The binder covered a mostly helical surface of a bacterial PIN domain-containing protein, where aromatic and aliphatic side chains lay among charged ones.

Target sequence: MRYLLDTHAILWWRQDDPRLPHRIDALLQSTENEILFSQVSLWEIAIKRSLGKLKLEGSLEEFVDGLRNEQGFVMLPLDVSHFTRLETLPYHHGDPFDRLLIAQAMEIGAIAVTDDAAWKKYRVKTRW

Starting minibinder, 64 residues: MSDDFFFEDDKDIREMFREFRKVMKLTSDGDRKELMEAFFAFMKDYNPDITEEEVKEIFEEFSQ

All structures here were predicted, and every binding outcome was computed from them rather than measured. The binder's first helix lay along target L42, W43 and I47, its second met W43, F83 and P96, and its N-terminal loop reached H8 and K48. Each round applied swaps to the working design, the best sequence so far. Swaps always refer to binder residues.

## Round 1

For F5→I + M16→E + F42→L, the predicted outcome was a loss of affinity. Binder F5 and M16 had rested on target I47, and binder F42 on target W43, P96 and F97. The variant could not be placed reliably. A charge beside I47 may have been costly, but no swap was tested separately.

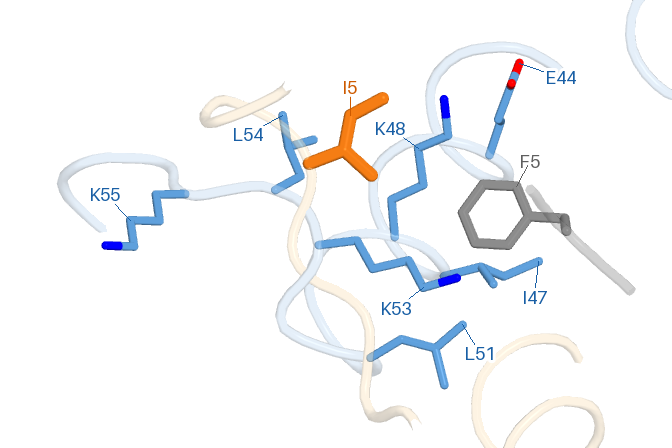
F5→I overlaid on the earlier pose near target I47, K48 and L51, with the old side chain gray, the new one orange and target residues blue. Dashes in these pictures mark polar contacts in a single prediction; some don't hold up in repeat predictions, and the text doesn't count them.

## Round 2

Carrying F7→Q + E19→I + V23→I + A38→D, the binder was predicted to be weaker than the working design. No dependable complex emerged. Binder F7 had covered target I47 and L51, and binder A38 had touched target F83, so polar replacements plausibly suited these nonpolar partners poorly.

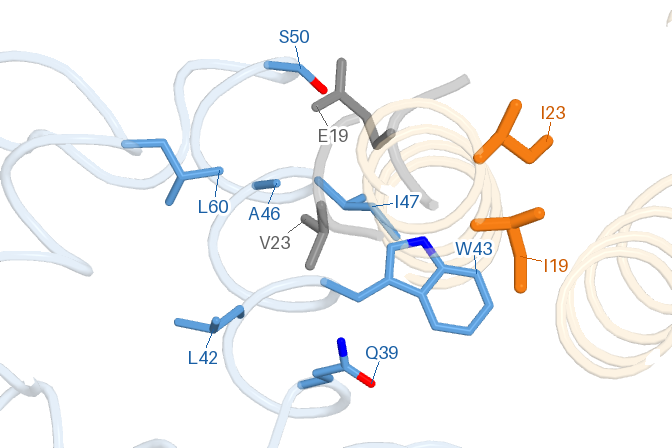
E19→I and V23→I overlaid on the earlier pose, near target L42, W43, A46 and I47.

## Round 3

M24→R made the binder stick less tightly in the prediction. The first-helix methionine had lain against target L78. Arginine probably matched that hydrocarbon side chain badly, although the variant's placement was too uncertain to show this.

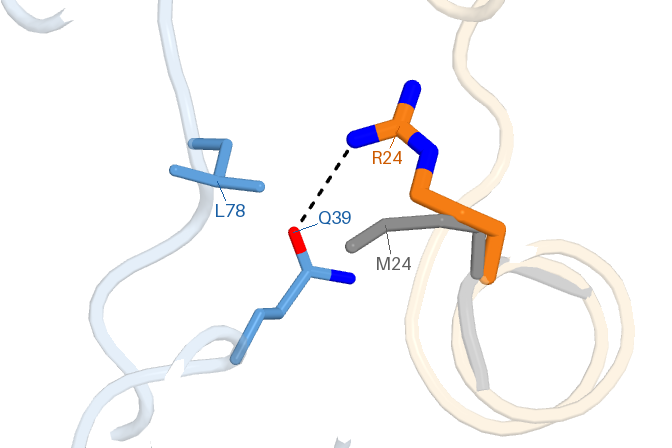
M24→R beside target Q39 and L78.

## Round 4

With E19→R + E34→Q + F42→V, computed affinity fell. Binder E19 had lain along target A46, I47 and S50, while binder E34 only grazed target V80. The new contacts were unresolved, but valine may have been too short to replace phenylalanine against target W43, P96 and F97.

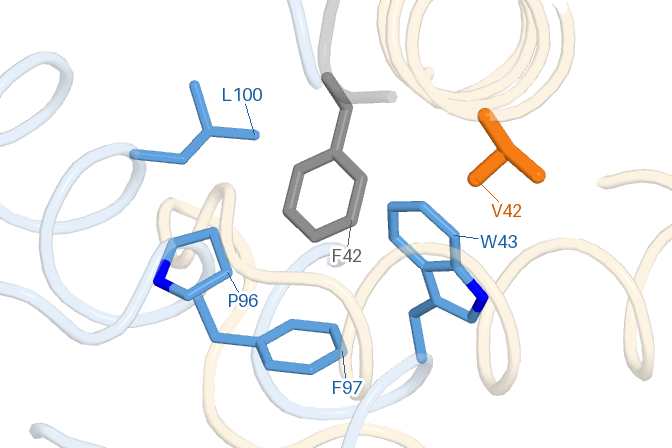
F42→V overlaid on the earlier pose, among target W43, P96, F97 and L100.

## Round 5

The variant bearing F5→Q + E19→R + M24→E was modelled as a weaker binder. Its position was uncertain. Two hydrophobic side chains had become polar, possibly sacrificing the loop's packing on target I47 and L51 and the first helix's on L78. The starting sequence remained the working design.

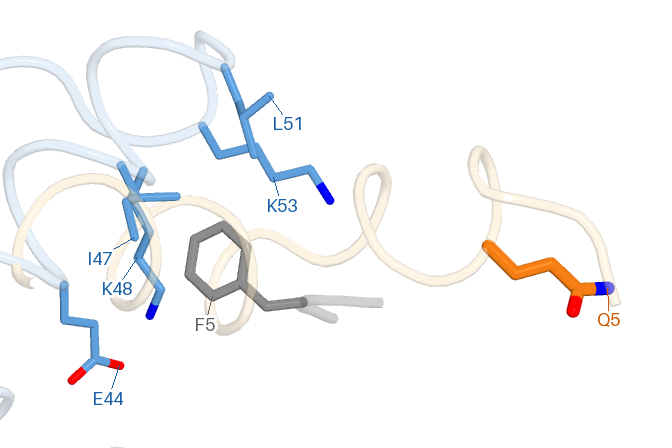
F5→Q overlaid on the earlier pose, near target I47, K48 and L51.

## Round 6

Put simply, A38→M tightened predicted binding. Alanine in the second helix had reached only target F83, whereas methionine also met D79 and V80. This isolated swap probably helped by burying more surface under a longer, flexible side chain, and it was carried forward.

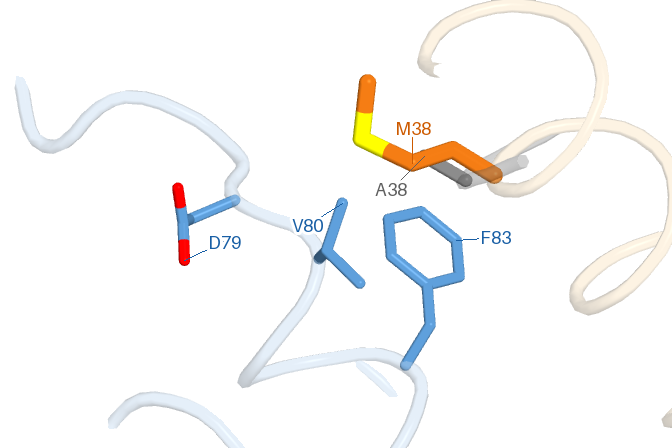
A38→M beside target D79, V80 and F83.

## Round 7

For F20→W + F42→D, the predicted outcome was a large loss of affinity. Binder F20 had leaned on target W43, and binder F42 had occupied a pocket formed by target W43, F83, P96, F97 and L100. No reliable arrangement was found. Burying a carboxylate there would be costly, though tryptophan's bulk may also have mattered.

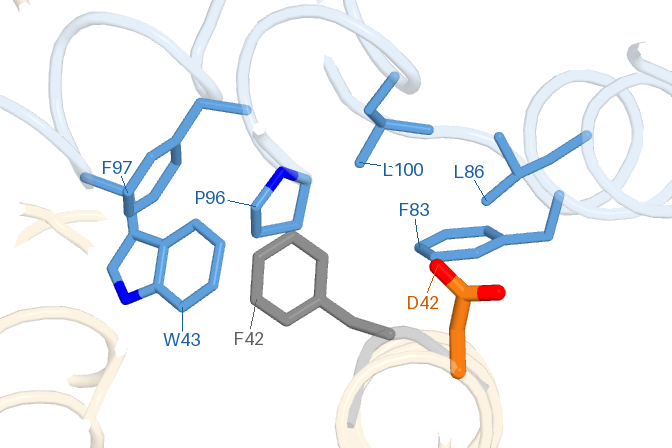
F42→D among target W43, F83, P96, F97 and L100.

## Round 8

Carrying E15→I + K22→E, the binder was predicted to be stronger, and both swaps were kept. Binder E15 had hydrogen-bonded to target S50, while isoleucine merely brushed S50 and L51. Binder R18 and E19 now bonded to that serine instead. Position 22 had no persistent contact before or after, so the contacts explained the gain only partly.

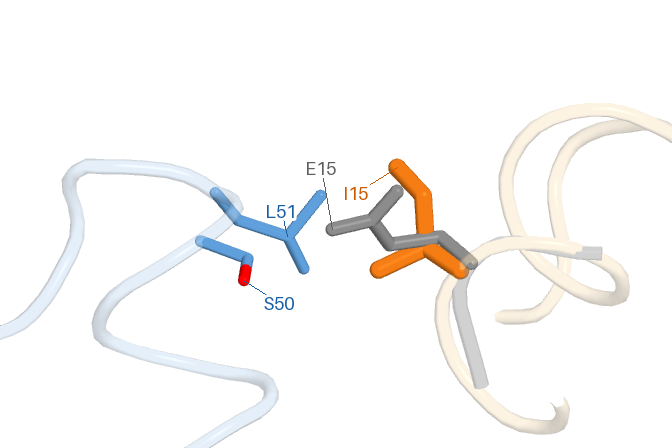
E15→I beside target S50 and L51.

## Round 9

L26→M + F39→Y + F42→Y made the modelled binder stick far less tightly. Binder position 26 shifted from target M75 to L60 and E61, and position 39 stayed on target W43. Tyrosine at 42 retained target F83, P96 and L100 but lost W43 and F97, suggesting that the pocket accommodated its hydroxyl poorly.

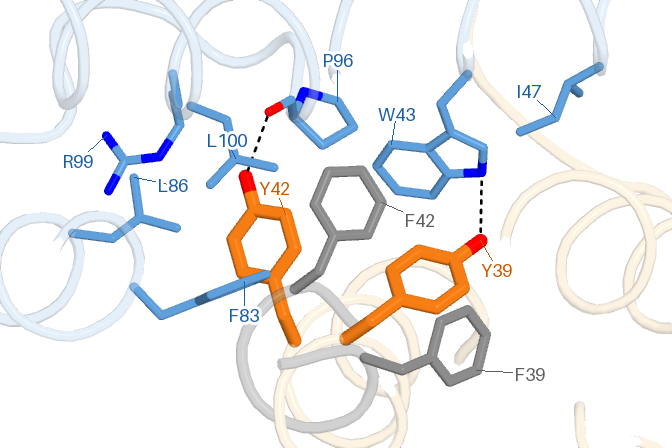
F42→Y and F39→Y near target W43, F83, P96 and L100.

## Round 10

With F20→M + M38→A, computed affinity dropped sharply. Methionine at 20 kept target W43 and added L78, while alanine at 38 kept target V80 and F83 but lost D79. Binder V23 also lost its contact with target W43 and its backbone hydrogen bond to Q39. Undoing the round 6 swap probably hurt, although removing the aromatic ring could have contributed.

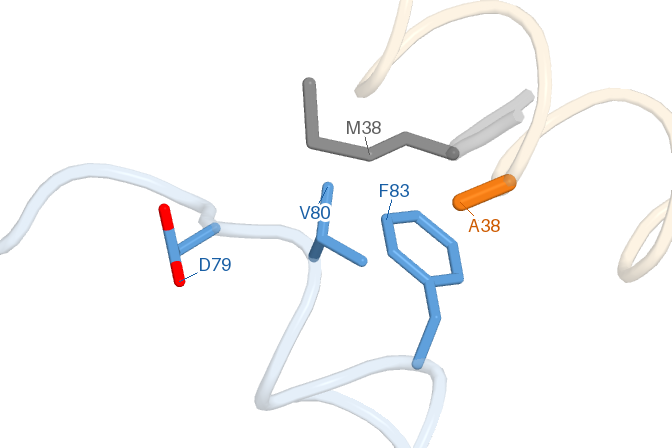
M38→A beside target D79, V80 and F83.

## Round 11

The variant bearing E19→D + F20→M + F42→D was predicted to be a much weaker binder. It had no trustworthy placement. Binder E19 had touched target A46 and I47 and bonded to S50, which a shorter acid might not reach. As in round 7, charge in the hydrophobic pocket around position 42 was a likely liability.

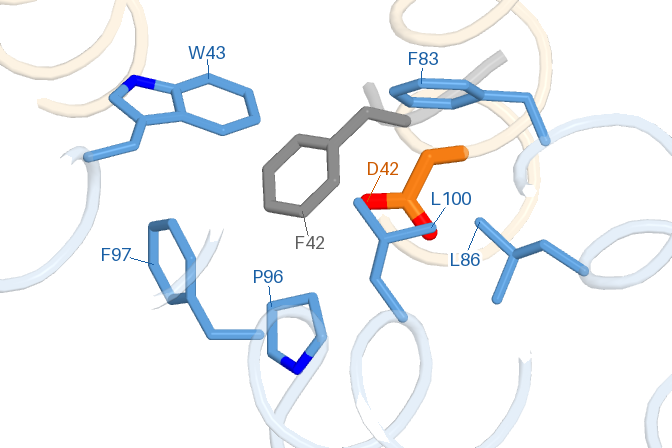
F42→D overlaid on the earlier pose, among target W43, F83, P96 and F97.

## Round 12

In short, F5→N + R18→L + F20→I + L26→S greatly loosened predicted binding. The original residues had respectively engaged target I47 and F97, S50, W43, and M75. The new geometry was unresolved, but losing aromatic rings and a hydrogen-bond donor together could have weakened several areas at once.

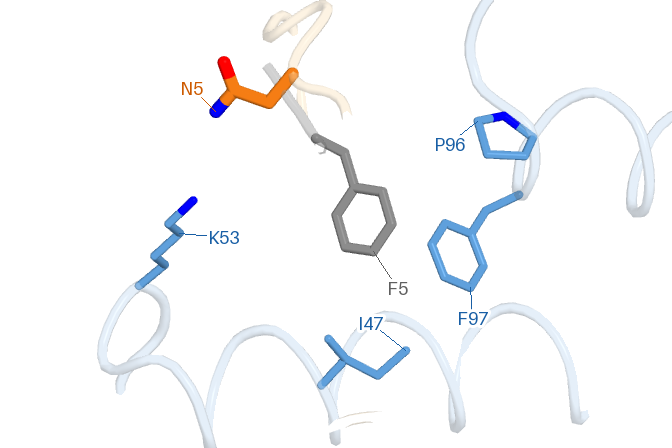
F5→N overlaid on the earlier pose, near target I47, K53, P96 and F97.

## Round 13

For S2→H + T27→D + D29→R, the predicted outcome was a gain of affinity, and all three swaps entered the working design. Binder H2 made no lasting contact. In the loop between the helices, position 27 exchanged a hydrogen bond to target Q39 and contact with P77 for packing against M75. Binder R29 gained a hydrogen bond to the backbone of target L78, which may have helped, although binder E34 came near the like charge of target D79.

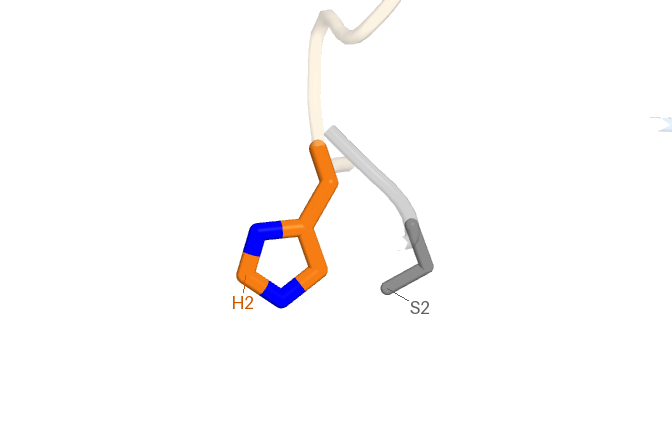
S2→H with the old binder overlaid on the new pose and no target residue near enough to draw.

## Round 14

Carrying G30→H, the binder was predicted to be about as strong as the working design, which stayed unchanged. Unlike glycine, the loop histidine touched target D79 and bonded to the L78 backbone. Binder R29 lost its own bond there, so one interaction may simply have replaced another.

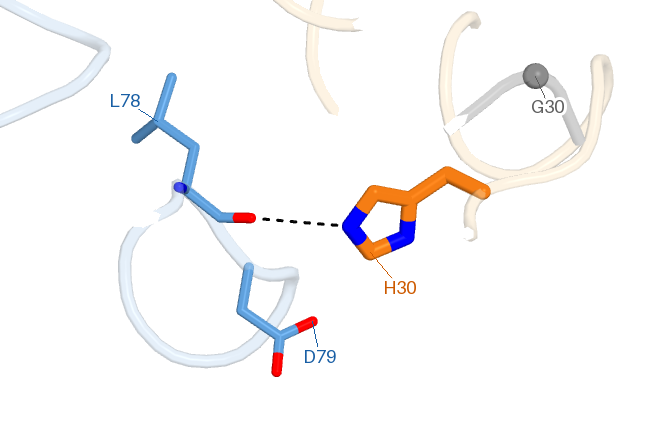
G30→H beside target L78 and D79, with the old binder overlaid on the new pose.

## Round 15

F5→I + E19→A + F42→M + D45→E made the modelled binder stick more tightly, and the set was retained. Binder I5 settled on target I47 and F97, whereas phenylalanine had by then only skimmed K53. Binder A19 still met target A46 and I47, and binder M42 preserved the pocket contacts. Binder E45 kept the salt bridge to target R99 and added P96, but lost a hydrogen bond to Y91.

Elsewhere, binder M16 gained target F97, binder E22 and L26 gained target L60, and binder R29 lost its backbone bond. Broader packing plausibly explained the gain, but no single swap could be credited, and F5→I had also appeared in the unsuccessful round 1.

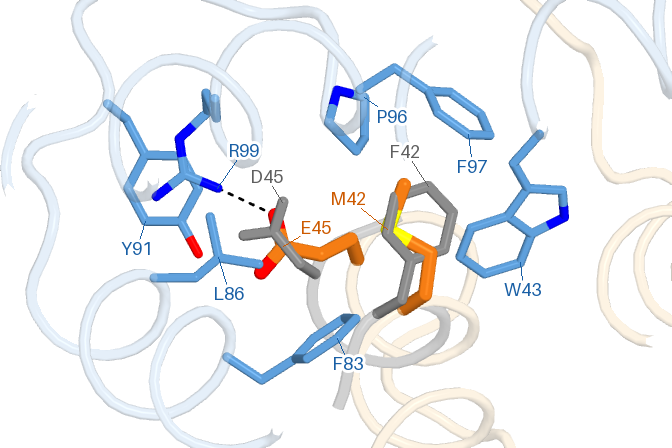
F42→M and D45→E near target W43, F83, Y91, P96 and R99.

## Round 16

With M16→Y + M24→F, computed affinity declined. Tyrosine kept the old contacts with target W43, I47 and F97, and phenylalanine added target Q39 and W43 to L78. However, binder M1 lost target T7, H8 and E44. The local contacts did not explain the decline, though bulkier rings may have shifted the overall fit.

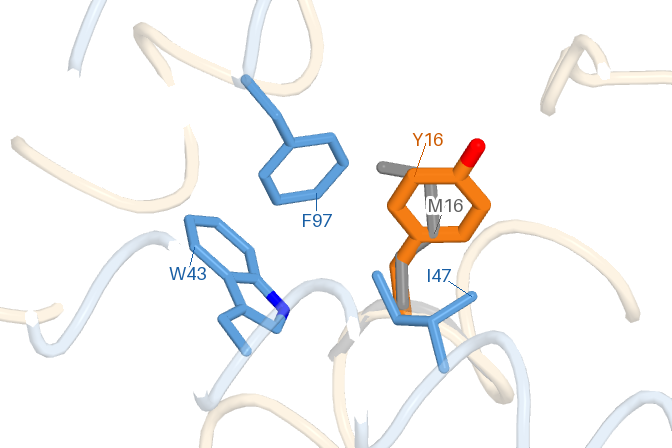
M16→Y beside target W43, I47 and F97.

## Round 17

The variant bearing I5→V + F6→L + A19→S + E45→R was predicted to be far weaker. Valine lost target I47 and F97, position 6 remained out of steady contact, and serine kept target A46 and I47. Binder R45 hydrogen-bonded to target Y91 but replaced the salt bridge to R99 with neighbouring positive charges. Repulsion and lost loop packing were both plausible causes.

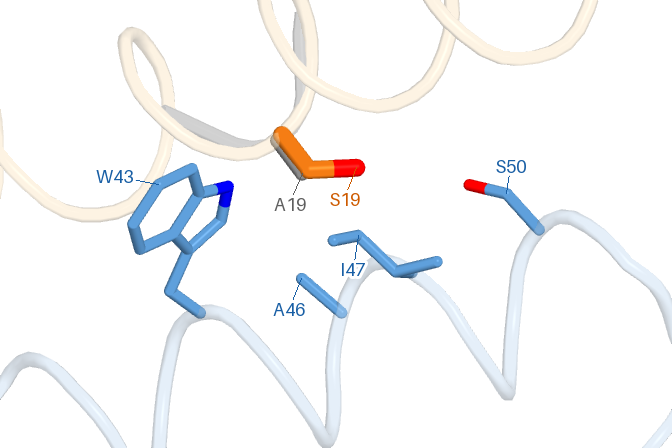
A19→S near target W43, A46, I47 and S50.

## The resulting design

The best design came from round 15 and was predicted to bind far better than the start. It carried S2→H + F5→I + E15→I + E19→A + K22→E + T27→D + D29→R + A38→M + F42→M + D45→E.

Final sequence: MHDDIFFEDDKDIRIMFRAFREVMKLDSRGDRKELMEMFFAMMKEYNPDITEEEVKEIFEEFSQ

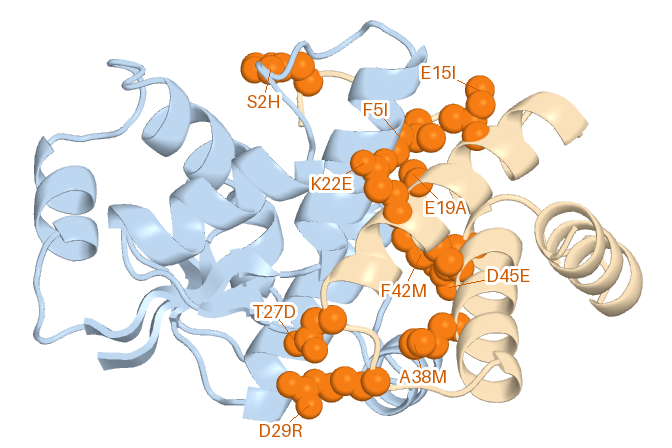
The final complex, with the target pale blue, the binder pale orange and side chains differing from the start as orange spheres.

The predictions favored a hydrophobic binder face, with M16, F20, V23 and F39 around target W43, and I5 on target I47 and F97. Methionine at binder position 38, against target V80 and F83, was the only gain traced to a single swap. Position 42 did best as phenylalanine or methionine, spanning the pocket beside target W43 and F97. Position 24 favored methionine against target L78, alanine sufficed at 19, and an acid at 45 complemented target R99.

The predictions argued directly against arginine at 24. Less certainly, because those swaps came in groups, they disfavored charged, hydroxyl-bearing or branched aliphatic residues at 42, polar or shorter residues at 5, aromatic rings at 16 and 24, replacements for binder F20, and a positive charge at 45.